# An antibody Fv against a bacterial DUF433 protein

Let's begin with an aspartate. It sits on a helix of our target, a bacterial DUF433 domain-containing protein, and three consecutive antibody residues hydrogen-bond to it. Every structure and every change in binding we discuss is computed, not measured.

Here is the target: MPDELMTREVERLIAGLGAGIESSPEVCGGEPCVAGTRITVRTLEQYRRQGLTEAQLLDAYPALRATDLVNAWAYVAAHPGEVERLIREDEEA

And here is the starting Fv: VH: EVQLVESGGGVVQPGGSLRLSCAASGFTISENPMHWVRQAPGKGLEWVSVISRSGNFLYYADSVKGRFSISRDDSKNSLYLQMNSLRTEDTALYYCAKVDVDMYDLYSDPDFVMDVWGQGTTVTVSS VL: QSVLTQPPSASGTPGQRVTISCSGSSSNIGSLGVNWYQQLPGTAPKLLIYSNNQRPSGVPDRFSGSKSGTSASLAISGLQSEDEADYYCAANPNLWIAVFGGGTKLTVL

Here is the predicted structure of the unmutated complex.
Amino acid sequence: MPDELMTREVERLIAGLGAGIESSPEVCGGEPCVAGTRITVRTLEQYRRQGLTEAQLLDAYPALRATDLVNAWAYVAAHPGEVERLIREDEEA
Amino acid sequence: EVQLVESGGGVVQPGGSLRLSCAASGFTISENPMHWVRQAPGKGLEWVSVISRSGNFLYYADSVKGRFSISRDDSKNSLYLQMNSLRTEDTALYYCAKVDVDMYDLYSDPDFVMDVWGQGTTVTVSS
Amino acid sequence: QSVLTQPPSASGTPGQRVTISCSGSSSNIGSLGVNWYQQLPGTAPKLLIYSNNQRPSGVPDRFSGSKSGTSASLAISGLQSEDEADYYCAANPNLWIAVFGGGTKLTVL
């Protein structure tokens, strides 16, 4: 009983990672994007690495909400190899 | 109709000051990033300054940093550029420009393009 | 100087196709959308191309743009005398900050 509840709680937390992020082959070449937008996780991470703050990102993109950034950063944390590859490919293209 | 009209240009000596104005109509100035861009006689376009939609983030070209100040008065729907310690190399036609925050396509990230420009106001800095 | 490099001039005759190049770096063209502005003699610049290859409403489809690596190109097909203008490439590093190419003066012979 306690172990089953712990497992469900962990599964619920894991299911929340990457939520709000979508990939579609016809949008931005299939890159992961903030759901309902064309704002890629790669672009947000590139700006974060350049030192831009969340306040600056929210100011720049009218369609972006604070929860979208939380979801984007969770996606980066869950898929670091994919995001690093996408950044390298974008910078080398 | 979306329109931008600059004013406040003139002739001034080096070390002097001018304040440029940009009156916006057909849109709410505080909902869009706004730029100043200048063009010296016979030369290309040079970006000068930007103010973000919130007004909380201001950026300047290195050539004007510390001397120029961008500001906005939302009640007058107007953008300003305060220019201090003017130099002869500041001589130019000064444009204000509006960013289109909703310009998107189906295949790429949103872009921060200057979709509407004014006709400019001339600043001449000479002895 | 300019972060983005363009040839200072280009020319063509009516009906021809002309291309204007724009050379940048991985920190601008290589990772950002490229925009193009047209400046007719004695007028303010006008947005011509955004997001590398997209045309705003009212821009004829004979204007097209492309990007490859750290370079971009504007092509004008079916050249007309009213296309005689200065053309600037641009990019927006760090979100709002803009950079312009040095401009290309297009002459229609």

Numbering runs sequentially along each chain. Binder residues carry VH or VL; all others belong to the target.

Our aspartate is Asp59, and CDR-H2 surrounds it. CDR-H3 lies along the loop from Arg38 to Thr40, while CDR-L3 rests near Ala60 and Tyr61. We compare each mutant with the parent sequence, the best design so far.

## 1. VH Ser52→Arg + VL Trp96→Met

Following VH Ser52→Arg + VL Trp96→Met, the binder is predicted to bind more weakly. In CDR-H2, arginine trades serine's hydrogen bond to Asp59 for a salt bridge. In CDR-L3, tryptophan covered Gln56, Asp59 and Ala60, but methionine only grazes Gln56. The binder shifts, and CDR-H3 loses contacts with Pro62 and Arg38. Either mutation could be responsible.

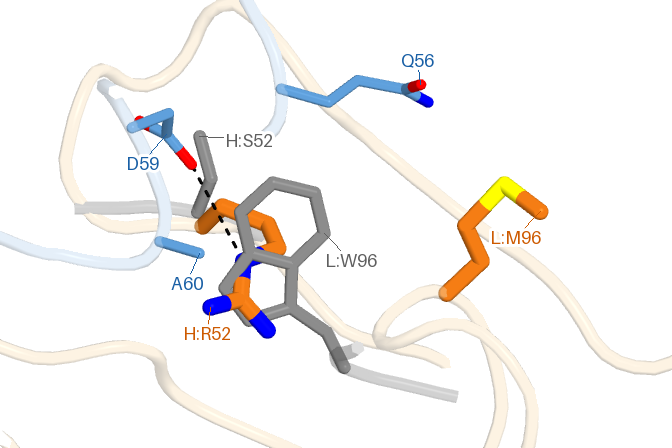
VH Ser52→Arg + VL Trp96→Met near Gln56, Asp59 and Ala60, with old side chains gray, new ones orange and target residues blue. Dashes in these pictures mark polar contacts in a single prediction; only those that persist from model to model count as bonds in the text.

## 2. VH Asp109→His + VL Ser31→Lys

The modeled complex suggests that VH Asp109→His + VL Ser31→Lys leaves binding about the same, so we keep the parent. The CDR-H3 aspartate hydrogen-bonded to Thr43 and the Thr40 backbone; histidine bonds to Asp90 instead. The CDR-L1 lysine is as peripheral as the serine was. As the pose shifts, new packing on Cys28 and Tyr47 may offset losses at Arg38 and Ile39.

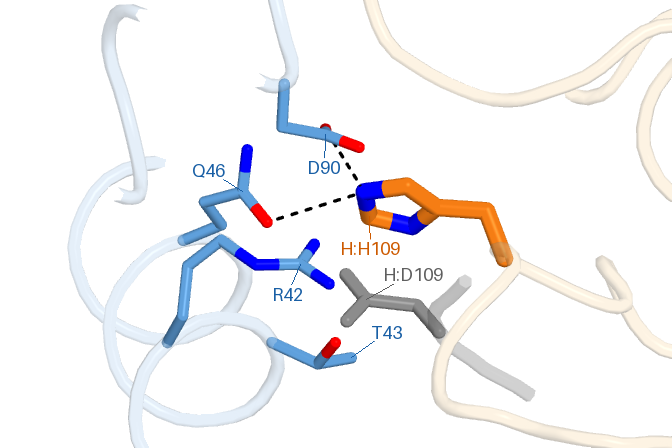
VH Asp109→His with Arg42, Thr43, Gln46 and Asp90.

## 3. VH Tyr59→Gly + VL Gly30→Gln

One would expect the VH Tyr59→Gly + VL Gly30→Gln mutant to bind more weakly. Glycine cannot make tyrosine's hydrogen bond to Gln56, and in the shifted pose VH Phe57 loses its packing on that helix. The CDR-L1 glutamine only brushes Glu91. The missing tyrosine is the likelier cause, though it is never tested alone.

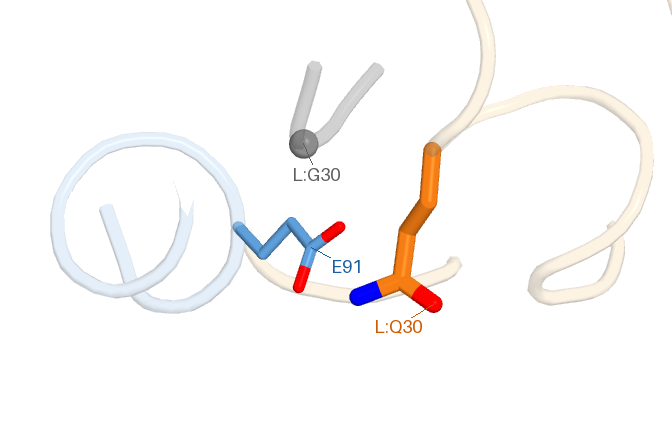
VL Gly30→Gln beside Glu91.

## 4. VH Arg53→Lys

With VH Arg53→Lys, the predicted hold on the target loosens. Arginine hydrogen-bonded to the Asp59 backbone and lay against Pro62. Lysine keeps the charge, so perhaps the flat guanidinium group, with its several hydrogen-bond donors, is what counts. The mutant's placement is too uncertain to confirm this.

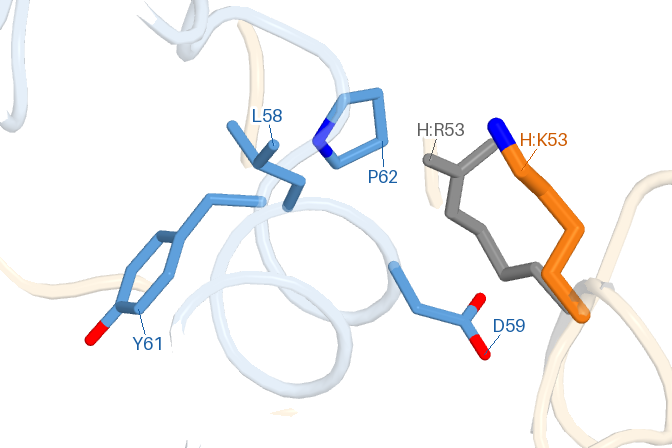
VH Arg53→Lys with Leu58, Asp59, Tyr61 and Pro62.

## 5. VH Ser52→Glu + VL Trp96→Leu

Once VH Ser52→Glu + VL Trp96→Leu is in place, predicted binding is far looser, and no reliable pose emerges. An acid replaces a hydrogen-bond donor beside Asp59, which plausibly causes repulsion. But leucine also removes the ring that covered Gln56 and Ala60, and we cannot separate the two effects.

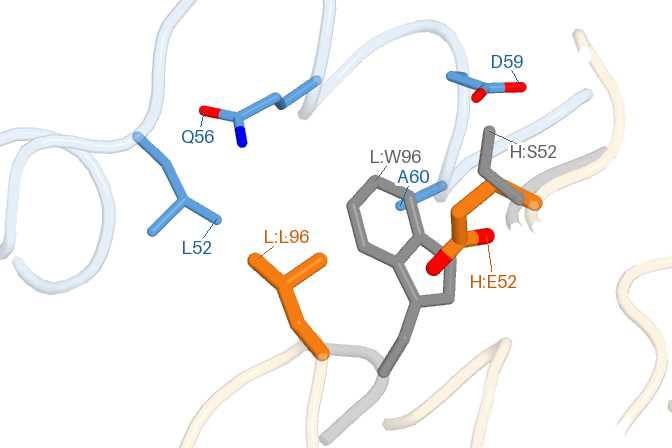
VH Ser52→Glu + VL Trp96→Leu with Leu52, Gln56, Asp59 and Ala60.

## 6. VH Asp105→Gly

Relative to the parent sequence, VH Asp105→Gly hardly alters the computed association. This CDR-H3 residue bonded to Arg38 through its backbone, whereas glycine merely skims Ala63. VH Pro110 also leaves Ile39. Apparently both contacts can be spared, and the parent stays.

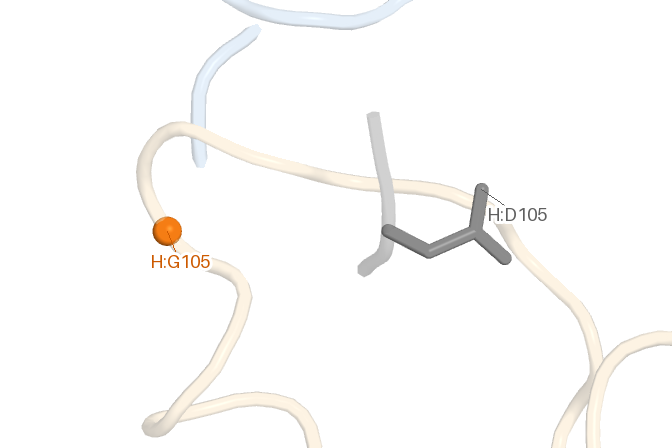
VH Asp105→Gly, with no target residue close enough to draw.

## 7. VH Asp109→Arg + VL Ser31→Lys

Following VH Asp109→Arg + VL Ser31→Lys, predicted binding is about as strong as before. Arginine gives up both threonine hydrogen bonds and finds no stable partner, while lysine just reaches Gln50. CDR-H3 loses some packing on Ile39 and Tyr61, and VL Leu32 gains some on Tyr47. Even with the charge reversed, the aspartate seems little missed. Neither mutation is kept.

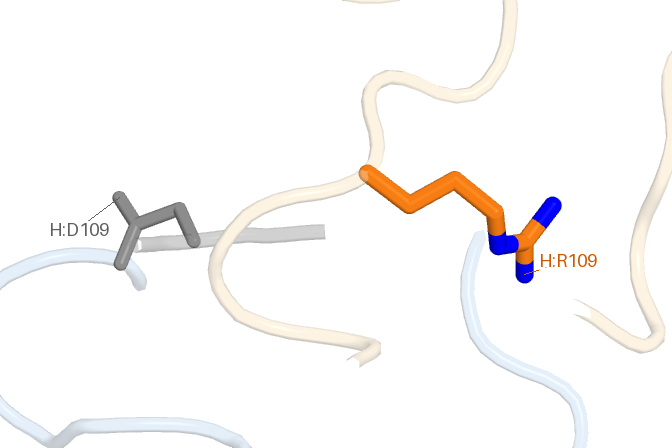
VH Asp109→Arg, with no target residue within drawing range.

## 8. VH Asp109→Asn

The model suggests that VH Asp109→Asn makes little difference to binding, so the parent remains. The neutral amide loses the threonine bonds and sits loosely by Thr43 and Gln46. Contacts with Arg38 and Ile39 thin out as VH Tyr104 meets Tyr61. This single mutation supports the idea that aspartate contributes little here.

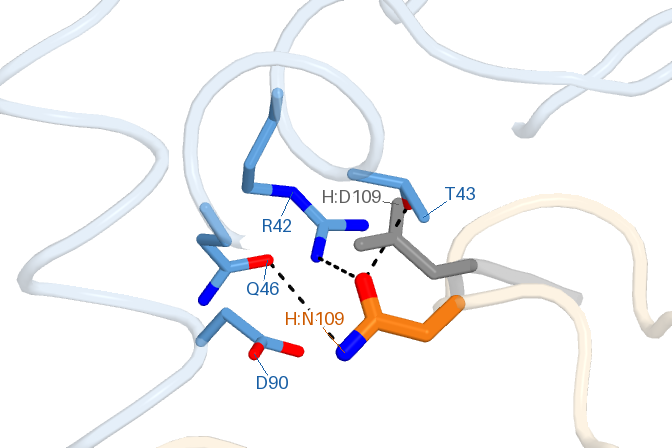
VH Asp109→Asn with Arg42, Thr43, Gln46 and Asp90.

## 9. VH Arg53→His + VH Phe57→Asn

We would expect the VH Arg53→His + VH Phe57→Asn mutant to bind far more weakly. Histidine lacks the reach that arginine had toward Asp59 and Pro62. Asparagine is small and polar where phenylalanine covered Ala55, Gln56 and Asp59. Two CDR-H2 supports are probably lost together, although there is no trustworthy pose to inspect.

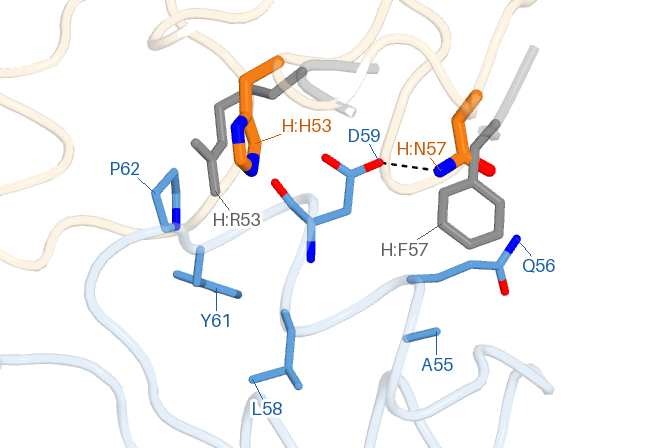
VH Arg53→His + VH Phe57→Asn with Ala55, Gln56, Asp59 and Pro62.

## 10. VH Pro110→Arg + VH Phe112→Leu

With VH Pro110→Arg + VH Phe112→Leu, the modeled hold is essentially unchanged. Proline lay against Arg38, Ile39 and Tyr61; arginine instead meets Thr43 and forms a salt bridge with Asp90, while coming close to the like-charged Arg42. Leucine retains little of phenylalanine's contact with Ala60 and Tyr61. Gains and losses may cancel, and we keep the parent.

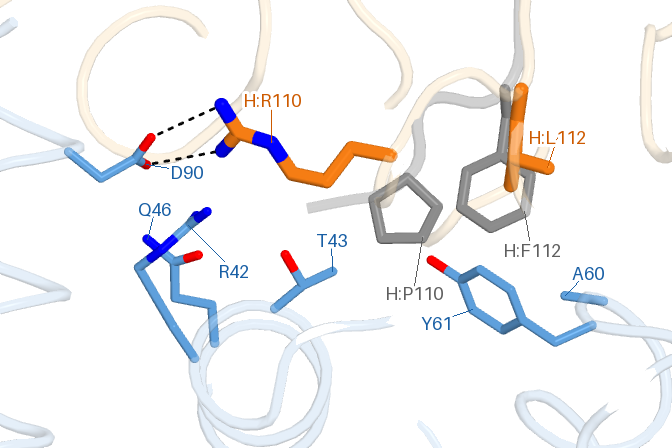
VH Pro110→Arg + VH Phe112→Leu with Arg42, Ala60, Tyr61 and Asp90.

## 11. VH Ser54→Arg + VL Gly30→Arg

Once we make VH Ser54→Arg + VL Gly30→Arg, the Fv is predicted to bind much as before. The VH arginine loses serine's side-chain bond to Asp59, but keeps the backbone bond and leans on that residue. The VL arginine adds packing on Gln50, while CDR-H3 sheds contacts with Pro62 and Arg38. The surviving backbone bond may explain the tolerance. The parent stands.

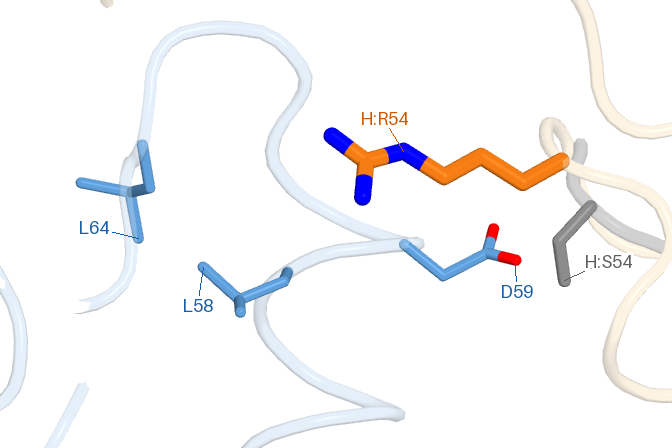
VH Ser54→Arg with Leu58, Asp59 and Leu64.

## 12. VH Asp109→Glu

Relative to the parent sequence, VH Asp109→Glu strengthens the predicted association. Glutamate still hydrogen-bonds to Thr40 and Thr43, and it adds a salt bridge with Arg42. One extra methylene seems to deliver the charge to a partner that aspartate, histidine, arginine and asparagine do not pair with. VL Leu32 also meets Tyr47, but it does that in unimproved mutants too. This becomes our parent sequence.

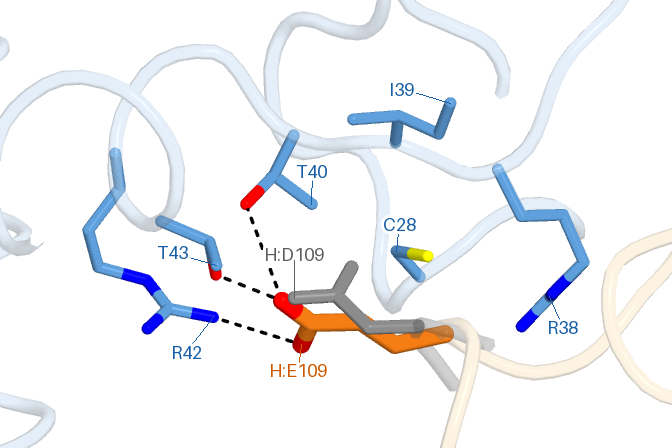
VH Asp109→Glu with Arg38, Thr40, Arg42 and Thr43.

## 13. VL Trp96→Phe

Following VL Trp96→Phe, the binder is expected to bind about as strongly as its new parent. The smaller ring lets go of Asp59 but still covers Gln56 and Ala60, and VH Tyr104 settles against Arg38. A single aromatic ring appears sufficient. With no gain, the parent keeps its tryptophan.

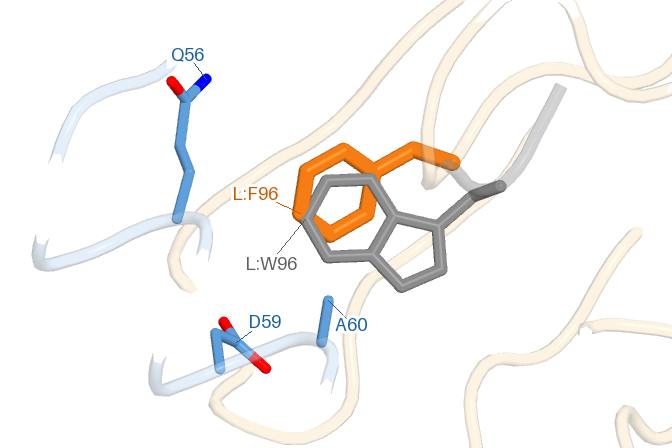
VL Trp96→Phe with Gln56, Asp59 and Ala60.

## 14. VH Phe57→Ile

The modeled complex suggests that VH Phe57→Ile loosens binding. Isoleucine still touches Gln56 and Asp59 but misses Ala55, and VL Leu95 comes away from Tyr61. Both side chains are hydrophobic, so the broad, flat ring is probably what suits this helix surface.

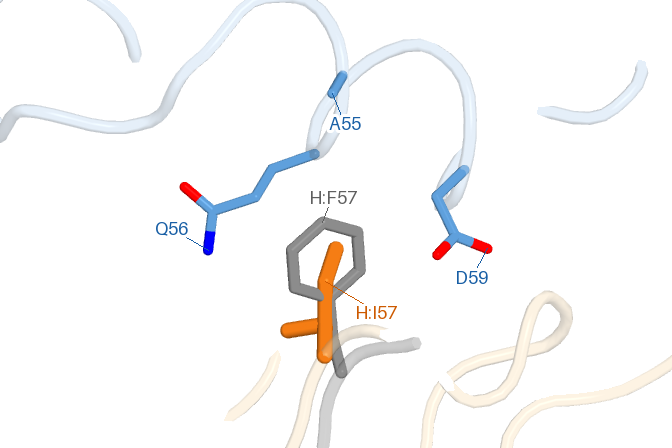
VH Phe57→Ile with Ala55, Gln56 and Asp59.

## 15. VH Ser52→Gly

One would expect the VH Ser52→Gly mutant to bind more weakly. The hydrogen bond to Asp59 goes with the hydroxyl, and added packing from VH Arg53 does not compensate. Glycine, arginine and glutamate have now each appeared here in weaker predictions, which points to a need for a small donor.

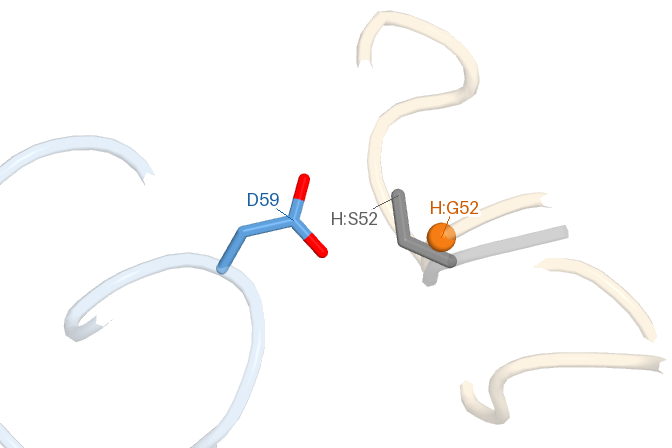
VH Ser52→Gly beside Asp59.

## 16. VH Ser108→Gly

With VH Ser108→Gly, the computed hold loosens. Serine's backbone bonded to Arg38; glycine only hovers near Cys28, Arg38 and Ile39. VH Tyr104 gains packing on Arg38, but a backbone bond between VL Gly69 and Ala93 disappears. Glycine's flexibility may unsettle CDR-H3, which is one way a side chain can matter to a backbone contact.

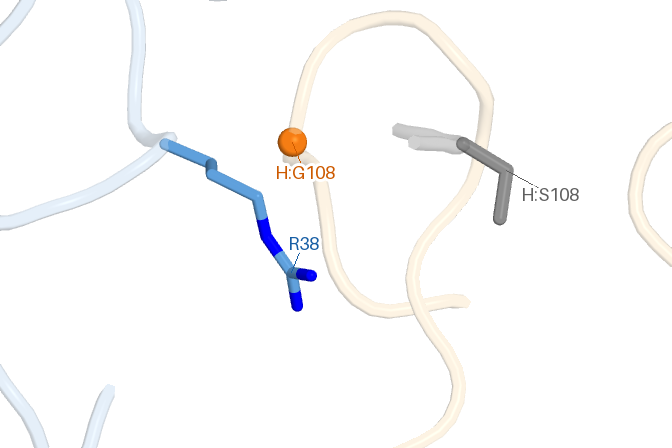
VH Ser108→Gly beside Arg38.

## 17. VH Leu106→Asp + VL Trp96→Phe

Once VH Leu106→Asp + VL Trp96→Phe is in place, the binder is predicted to bind more tightly. In the parent, leucine only grazes Val27 and Arg38; aspartate makes a backbone hydrogen bond to Arg38. Phenylalanine again covers Gln56 and Ala60, and VH Tyr104 again meets Arg38. Because phenylalanine alone was neutral, the gain likely comes from the aspartate or the pairing. A negative charge should suit this arginine's surroundings, though no salt bridge appears. We carry both mutations forward.

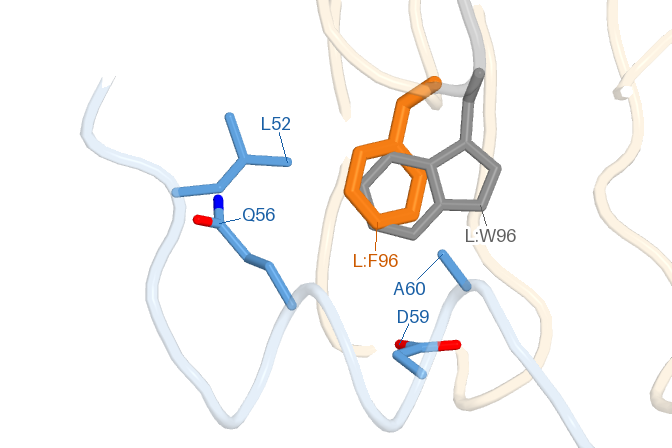
VL Trp96→Phe with Leu52, Gln56, Asp59 and Ala60.

## What this target wants

The best design is VH Leu106→Asp + VH Asp109→Glu + VL Trp96→Phe. It is predicted to bind far better than the start, with moderate confidence in the modeled interface.

Here is its sequence: VH: EVQLVESGGGVVQPGGSLRLSCAASGFTISENPMHWVRQAPGKGLEWVSVISRSGNFLYYADSVKGRFSISRDDSKNSLYLQMNSLRTEDTALYYCAKVDVDMYDDYSEPDFVMDVWGQGTTVTVSS VL: QSVLTQPPSASGTPGQRVTISCSGSSSNIGSLGVNWYQQLPGTAPKLLIYSNNQRPSGVPDRFSGSKSGTSASLAISGLQSEDEADYYCAANPNLFIAVFGGGTKLTVL

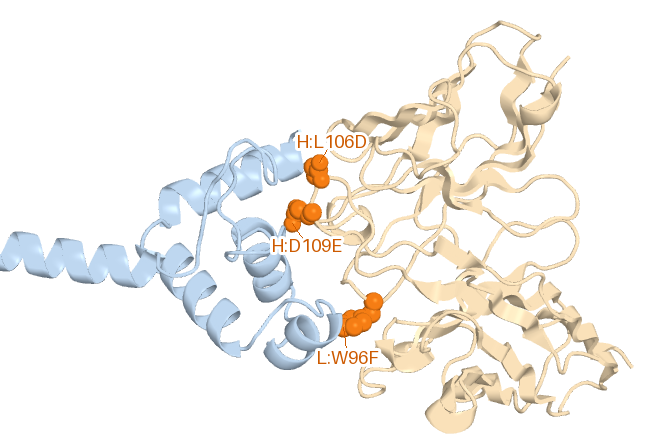
The final complex, with the target pale blue, the binder pale orange and the mutated side chains as orange spheres.

Around Asp59, the predictions favor a small hydrogen-bond donor, VH Ser52, next to the guanidinium of VH Arg53. Along the same helix they favor rings: VH Phe57, probably VH Tyr59, and either phenylalanine or tryptophan at VL 96. VL Leu95 lies against Tyr47, Leu52, Ala60 and Tyr61, but is never varied.

On the side with Arg38 and Arg42, they favor well-placed acids: VH Glu109, long enough to reach Arg42, and probably VH Asp106. VH 54, 105, 110 and 112 look more forgiving.

They argue against glycine at VH 52 or 108, lysine at VH 53 and isoleucine at VH 57. More tentatively, since these come in pairs, avoid large charged residues at VH 52 and nonaromatic ones at VL 96. A new salt bridge alone is no guarantee: the one that accompanies a predicted gain leaves the neighboring hydrogen bonds in place.